# Tuning an antibody Fv against ribosomal protein eL8

This Fv covers a patch of large ribosomal subunit protein eL8 made of the N-terminal tail, a short loop, and an adjoining helical stretch that presents a glutamate and two tyrosines. The structures and binding outcomes here are all computed, with no affinity measurements behind them.

Target sequence: MEKSYVKFETPEDVSQKALDLVESSYRTGKVKKGTNEVIKSIERGESKLVVIAEDVNPPEVVYYLPSLCEDKKVPYVYVKKKADLGSKVGIASAASVSIVDYGKNEELYKSIVSALEQIKK

Starting Fv: VH: QVQLVQSGAEVKKPGASVKVSCKAFGYTFTVNSIHWVRQAPGQGLEWVGWILPLIGYTFYAQKFQGRVTMTRDTSISTAYMELSRLRSDDTAVYYCARRDYDLDYGGVSWGQGTMVTVSS VL: DIQMTQSPSSVSASVGDRVTIACQASQYINDNLNWYQQRPGKAPQLLIYKADSLESGVPSRFSGSGSGTDFTLTINSLQPEDFATYYCQQTNDVPYTFGGGTKLEIK

Folding the sequences together gives this model.
């Protein structure tokens, strides 16, 4: 069941690519994984991609992220479960993650962004 | 211990505005949403909206869109709800409530309520 | 908006009785449902969160169950302090709507 902050359907293969990019960026790049740190990375223009879980409760934790990302022209993508997202960054769950530096994973990053552009138009 | 202390009762005429305050104690004010809920005499609970104090982002229930404004002053850990163009059916007790994100699923604390009476 | 239908609207019961209160959501809300108790003239207080998790300090005679759209609050061995009004609230998506309430009265 999709919550109102889920602005578009993310294909499962794109969600899996997003999880893979989060994991590899955590190991070889730079990610932010807390509400305050995610917001700051977007506002400062450091964020390359924001990954948002679809099962966040309470929703207000992430509700503003689509609007903030649109305002700052940061791509954002959804994954089904906060537990899956958290596991990629070494914690039990994460409502959202901001990828600041994807390291050596430029091709995976571009694949995700390209897919997102097709979903939006 | 979390505590929310609201401003005192108000009596207003139709067409006026009211601003209710909610001062927070016992937690980091900026990291949890503040929700506003009202209850007309003898009636059930009605959700008005929320504010995230960290960035001032708000969401209002459609019924109140255009008449309600939620703000905060983080320097004094206080949230505000202002309702304009008051009508007699806005007579209610207005509550603020804090949801504890650290627990993800629990930890709801309520203010004591503020009675707002709108009469001619 | 997600509508919450609560039943019954009132119930009369005696001390020691078992009482069951129902809440139904107009759409799937997983387990994102809270139960509140409100005594006359007081603010609501959280009893149950996430459908079945007991808030700290709440007596074990209170329990919650359900998932999806159908939820139940049960009070086992009713005590004098339990005469109050009970509300469910969905916390799945904004606006966070409440049920209409169930007034529990002494018989």
């Amino acid at each position: 069941m999709e919550k109102s902050y889920v602005k578009f359907e993310t294909p499962e293969d794109v969600s899996q690519k997003a999880l893979d990019l989060v994991e590899s960026s955590y190991r070889t790049g730079k990610v932010k994984k807390g509400t305050n740190e995610v917001i700051k990375s977007i506002e400062r223009g450091e964020s390359k991609l924001v990954v948002i879980a679809e099962d966040v409760n309470p929703p207000e934790v992430v509700y503003y992220l689509p609007s903030l990302c649109e305002d700052k022209k940061v791509p954002y993508v959804y994954v089904k479960k906060k537990a899956d997202l958290g596991s990629k960054v070494g914690i039990a769950s994460a409502a959202s993650v901001s990828i600041v530096d994807y390291g050596k994973n430029e091709e995976l990053y571009k694949s995700i962004v390209s897919a997102l552009e097709q979903i939006k138009k | 211990q979390v505590q929310l202390v609201q401003s005192g009762a108000e009596v207003k005429k139709p067409g006026a505005s009211v601003k209710v305050s909610c001062k927070a104690f016992g937690y980091t004010f900026t990291v949890n949403s503040i929700h506003w809920v009202r209850q007309a005499p003898g009636q059930g609970l009605e959700w008005v909206g929320w504010i995230l104090p960290l960035i001032g982002y708000t969401f209002y229930a459609q019924k109140f869109q255009g008449r309600v404004t939620m703000t905060r002053d983080t320097s004094i850990s206080t949230a505000y709800m202002e309702l304009s163009r008051l009508r007699s059916d806005d007579t209610a007790v207005y509550y603020c409530a804090r949801r504890d994100y650290d627990l993800d699923y629990g930890g709801v604390s309520w203010g004591q309520g503020t009675m707002v009476t709108v009469s001619s | 908006d997600i509508q919450m239908t609560q039943s019954p609207s009132s119930v009369s019961a005696s001390v020691g009785d078992r009482v069951t209160i129902a809440c139904q959501a107009s759409q799937y809300i997983n387990d994102n449902l809270n139960w509140y108790q409100q005594r006359p003239g007081k603010a609501p207080q959280l009893l149950i969160y996430k459908a079945d998790s007991l808030e700290s300090g709440v007596p074990s005679r209170f329990s919650g169950s359900g998932s999806g759209t159908d939820f139940t609050l049960t009070i086992n061995s009713l005590q004098p302090e339990d005469f109050a009004t009970y509300y469910c609230q969905q916390t799945n998506d904004v606006p966070y709507t409440f049920g209409g309430g169930t007034k529990l009265e002494i018989k």

Numbering runs sequentially along each chain, not by an antibody scheme. Binder residues are marked VH or VL, and unmarked residues belong to eL8. Each mutant is built on, and compared with, the best design so far, called the template.

## The tail and the tyrosine pair

VL D93I is predicted to destabilize the complex severely. The CDR-L3 aspartate rests against K3 and S4 and hydrogen-bonds to S4, including its backbone. Isoleucine's side chain cannot form those bonds, a likely cause, although the mutant has no reliable bound model to check.

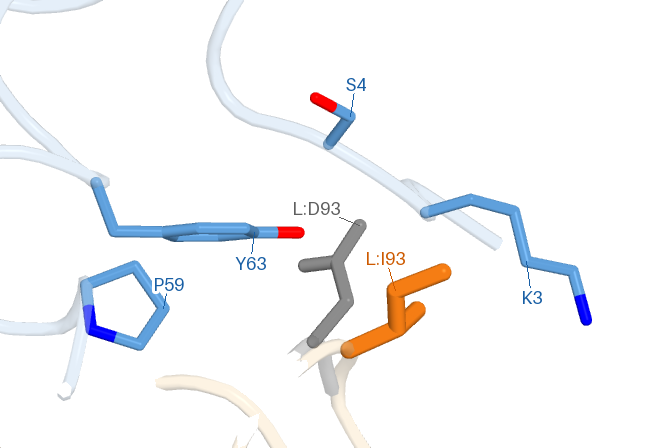
VL D93I near K3, S4, P59 and Y63, with the old side chain gray, the new one orange and target residues blue. Throughout, dashed lines are the polar contacts of just the one model drawn; only those that persist from model to model count as bonds in the text.

With VH Y105A and VL D93G together, predicted affinity decreases sharply. The CDR-H3 tyrosine lies against N57 and hydrogen-bonds to K82, so this mutant strips two contacting side chains. Its placement is uncertain. Losing the S4 bonds would fit the previous result, but the two effects cannot be separated.

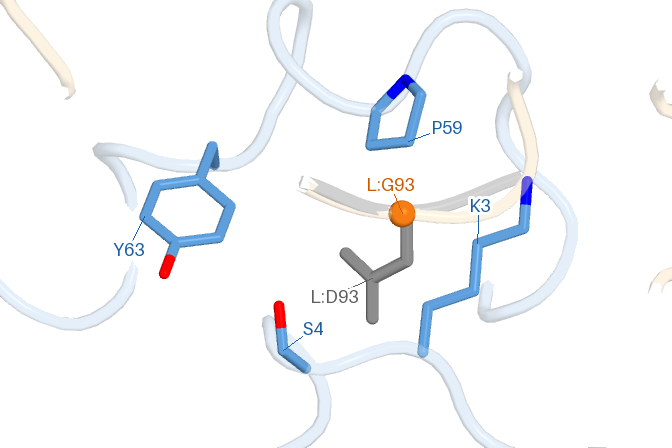
VL D93G, overlaid on the template's pose, near K3, S4, P59 and Y63.

The VH Y57D mutant is expected to be a much weaker binder. This CDR-H2 tyrosine sits against Y63 and Y64. No dependable pose emerges with aspartate, but a short, charged side chain is probably a poor partner for two aromatic rings.

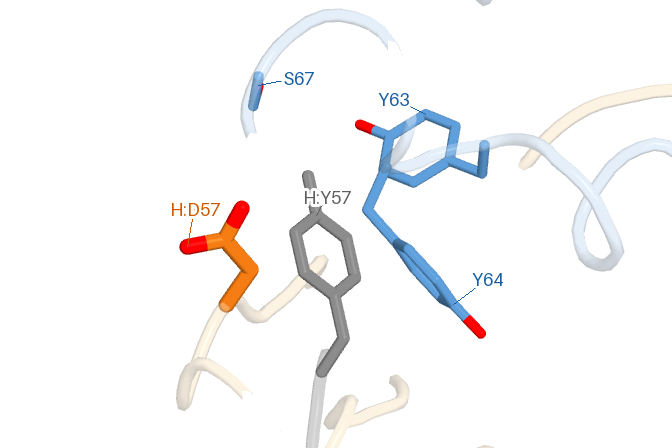
VH Y57D beside Y63, Y64 and S67.

## Around the N57 loop

VH Y105L alone leaves predicted affinity essentially unchanged. Leucine keeps neither the N57 contact nor the K82 hydrogen bond, which suggests that these add little net stability. The starting Fv remains the template.

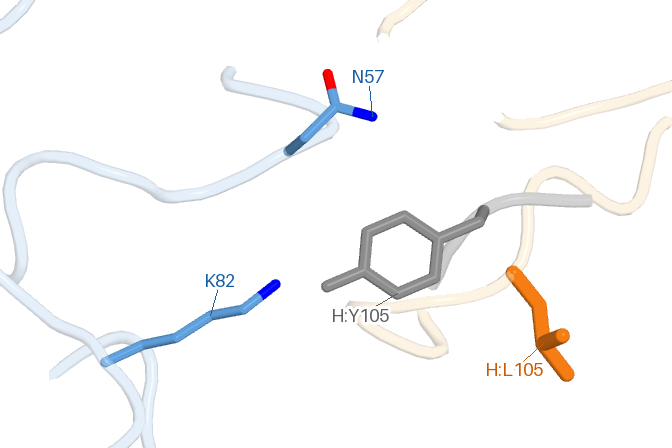
VH Y105L with N57 and K82.

VL N32Y is predicted to strengthen binding, and this mutant becomes the template. In CDR-L1, asparagine both touches and hydrogen-bonds to N57, while tyrosine keeps only the packing. A broad ring may cover this loop well enough to outweigh a hydrogen bond for which water can compete.

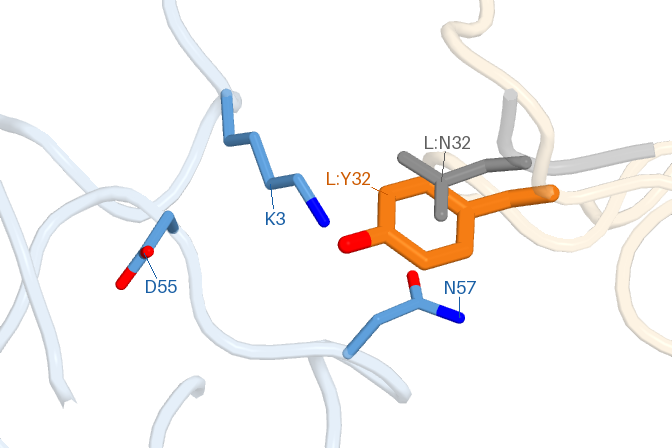
VL N32Y among K3, D55 and N57.

## The rim by the tail and Y63

Substituting VL Q27L makes no appreciable difference to predicted binding. Neither side chain at this CDR-L1 position makes lasting contact with eL8, so the added hydrophobic surface apparently has nothing to cover. The template keeps glutamine.

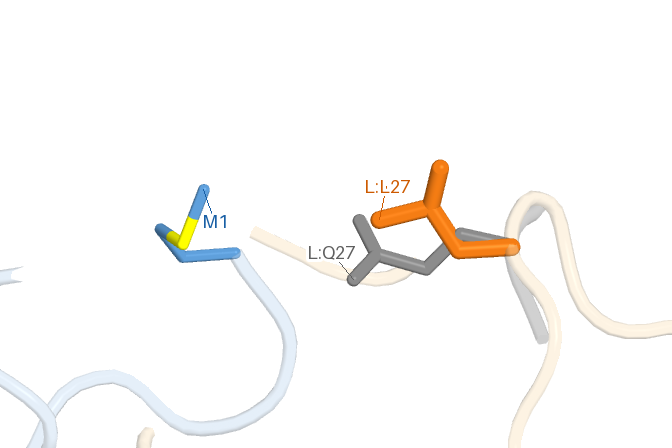
VL Q27L and the target's M1.

For VH F59Y, predicted affinity stays about level. Both rings lie against Y63 from CDR-H2, and the added hydroxyl gains no hydrogen bond to eL8. Phenylalanine is retained.

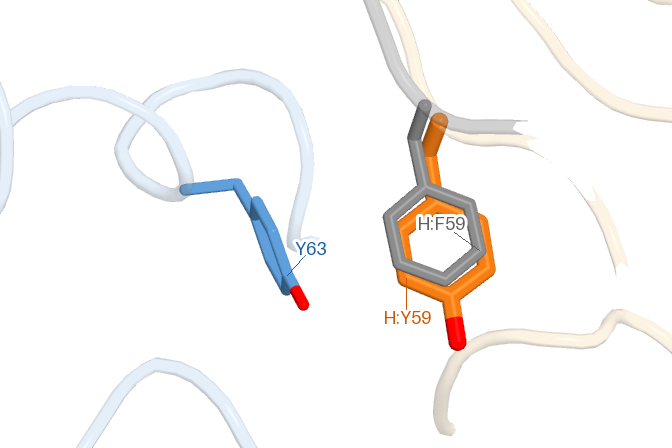
VH F59Y next to Y63.

Combining VH F59R with VL N92D is predicted to weaken binding greatly. The first removes a ring from Y63, and the second puts a charge where CDR-L3 only grazes K3, N57 and P59. Lost aromatic packing or the cost of partly burying a charge could be responsible, but neither substitution is tested alone and the bound geometry is unresolved.

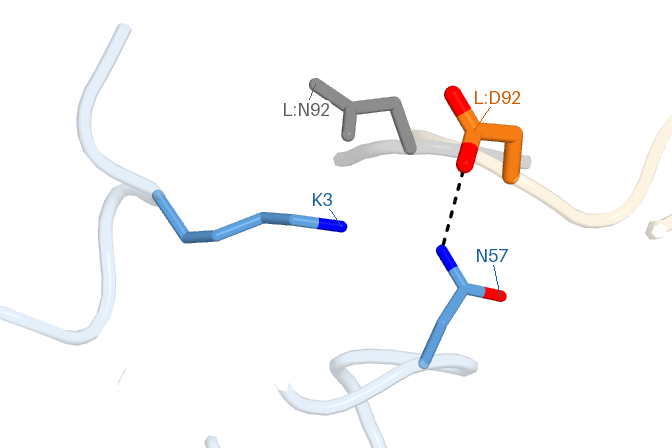
VL N92D near K3 and N57.

VH Y57D plus VL N92S is predicted to destabilize the complex heavily. The ring against Y63 and Y64 goes again, along with an asparagine that makes only glancing contacts, and no trustworthy pose results. Since VH Y57D alone is so damaging in the starting Fv, it may explain the loss, and little can be said about the serine.

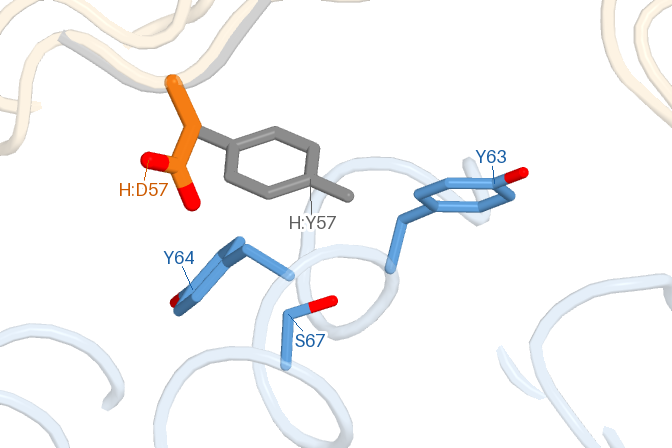
VH Y57D, superimposed on the template's pose, with Y63, Y64 and S67.

## E60 and the surrounding helices

Predicted affinity decreases with VL Y96L. The CDR-L3 tyrosine contacts P59 and E60 and hydrogen-bonds to E60, whereas leucine hardly reaches either. VH Y101 also loses its contact with P58, while VH L103 gains one with A95. That gain seems too small to make up for the losses.

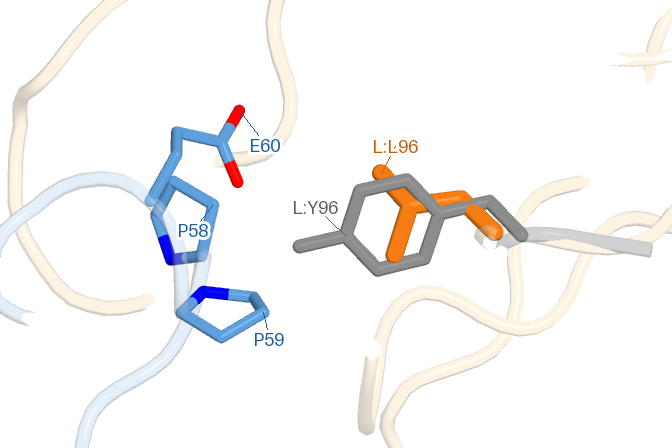
VL Y96L beside P58, P59 and E60.

The mutant carrying VH L52N and VL T91I is expected to bind about as well as the template. In CDR-H2, asparagine gives up most of leucine's contact with Y64, and VH S33 stops packing against E60. Meanwhile, VL position 91 goes from brushing N57 and P59 to making a backbone hydrogen bond with N57. These changes may cancel, and neither substitution is kept.

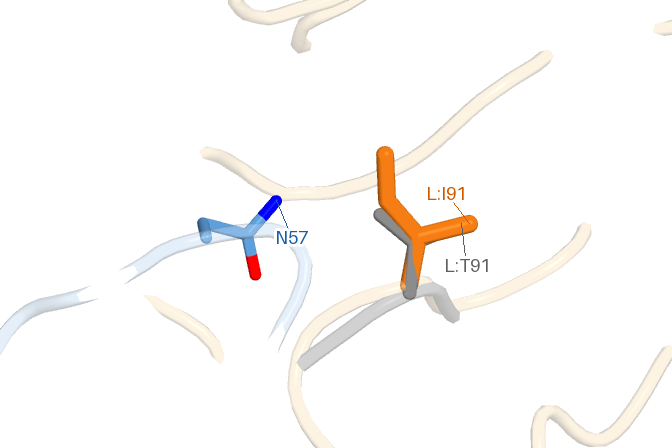
VL T91I with N57.

Together, VH I55R and VH Y101L are predicted to stabilize the complex, and both enter the template. In CDR-H2, isoleucine touches Y64, while arginine reaches I39 and E43 and forms a salt bridge with E43. In CDR-H3, leucine preserves the tyrosine's contacts with P58, E60 and V61. VH L52 also gains contact with E60, and VL N92 a backbone hydrogen bond to K3. The new charge pair is an attractive explanation, though no mutant isolates it.

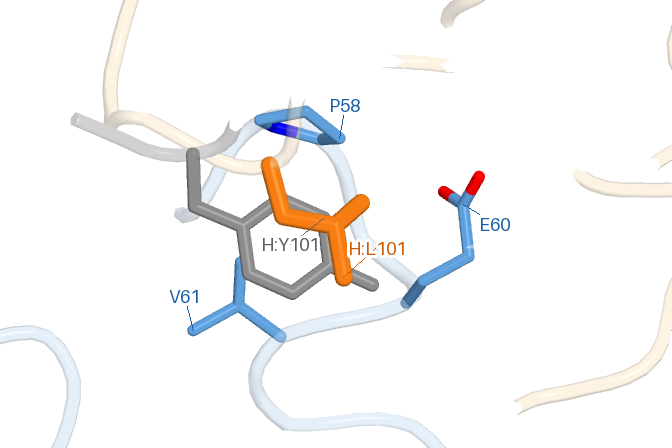
VH Y101L against P58, E60 and V61.

Pairing VH S33A with VH R99F makes predicted affinity fall steeply. In the template, the CDR-H1 serine hydrogen-bonds to E60, and the CDR-H3 arginine lies against P58 and forms a salt bridge with E60. Alanine only touches E60, and phenylalanine makes no persistent contact. VH R55 also loses its packing with I39 and E43, as does VL Y96 with E60. The carboxylate probably ends up enclosed with too few polar partners.

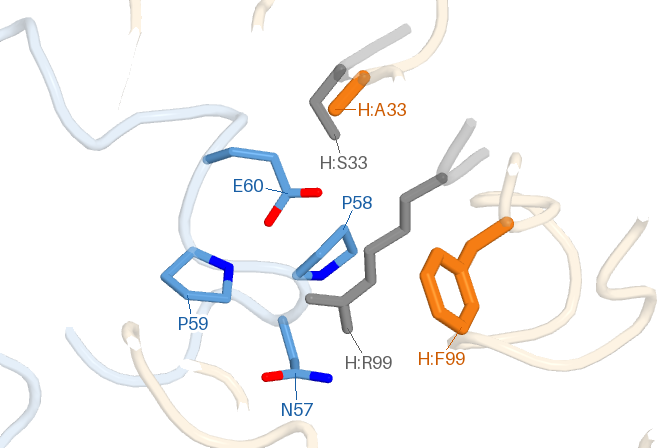
VH R99F and VH S33A around N57, P58, P59 and E60.

VH R99S with VH D102Q is expected to give a weaker binder. Serine loses the P58 contact and the E60 salt bridge, while VH position 102 has no stable contact before or after. The VH H35 hydrogen bond to E60 disappears, as does packing of VH S33 on E60 and VH R55 on E43. New hydrogen bonds from VH Y105 to E60 and from the VL T91 backbone to N57 may soften the loss. Both mutants lacking VH R99 fare worse, which implicates the arginine without isolating it.

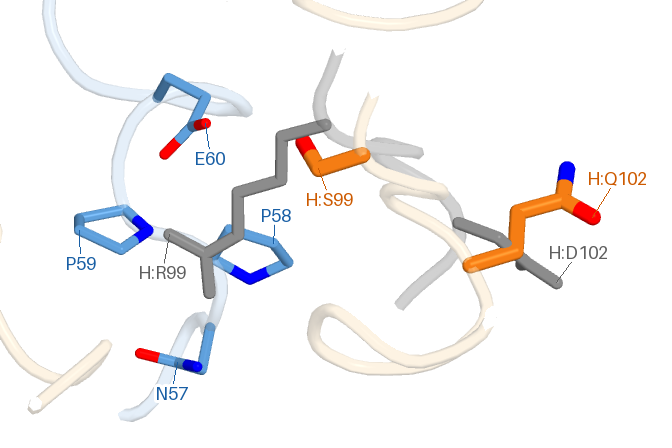
VH R99S and VH D102Q with N57, P58, P59 and E60.

With VH V31D and VL Y96Q, predicted affinity increases, and both are kept. Neither residue at VH position 31, in CDR-H1, holds a contact with eL8. Glutamine gives up the tyrosine's E60 hydrogen bond and only skims P59 and E60. The gains lie elsewhere: VH W50 now meets P59 and hydrogen-bonds to Y64, and VL Y32 reaches K3. Polar glutamine may suit the surroundings of E60 better than leucine does, but the template differs and VH V31D comes along too. The substituted residues' own contacts do not explain the improvement.

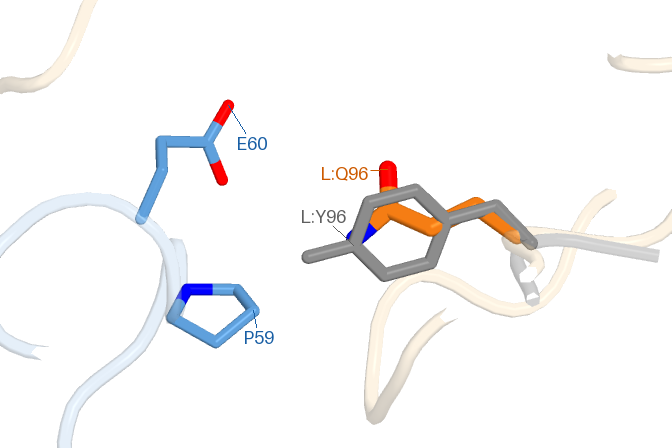
VL Y96Q near P59 and E60.

## What eL8 wants from a binder

The best design carries VH V31D, VH I55R, VH Y101L, VL N32Y and VL Y96Q, and is expected to be a far stronger binder than the starting Fv.

Final Fv: VH: QVQLVQSGAEVKKPGASVKVSCKAFGYTFTDNSIHWVRQAPGQGLEWVGWILPLRGYTFYAQKFQGRVTMTRDTSISTAYMELSRLRSDDTAVYYCARRDLDLDYGGVSWGQGTMVTVSS VL: DIQMTQSPSSVSASVGDRVTIACQASQYINDYLNWYQQRPGKAPQLLIYKADSLESGVPSRFSGSGSGTDFTLTINSLQPEDFATYYCQQTNDVPQTFGGGTKLEIK

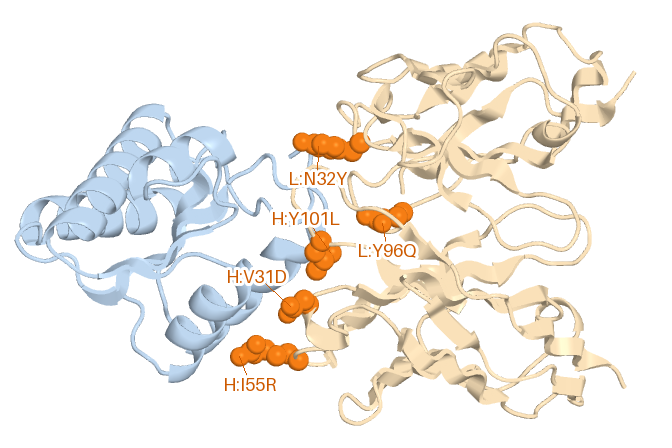
The final complex, with eL8 pale blue, the Fv pale orange and side chains that differ from the start as orange spheres.

The predictions favor surrounding E60 with hydrogen-bond donors and a positive charge, here VH S33, VH H35 and VH R99. For Y63 and Y64 they favor aromatic and hydrophobic cover from VH W50, VH Y57, VL V94 and either phenylalanine or tyrosine at VH position 59. At the tail they favor a short hydrogen-bonding side chain, VL D93, against S4, and at N57 a ring, VL Y32.

The best model also pairs VH R55 with E43 and VH D104 with K82, and sets VH L101 against P58 and VH L103 against V61, though their separate contributions are untested. VL position 96 accepts glutamine in the final combination, while leucine alone is predicted to weaken binding.

The changes to avoid, on these predictions, are making VL D93 hydrophobic, replacing the VH Y57 ring with an acid, combining VH F59R with VL N92D, and depriving E60 of its heavy-chain polar partners.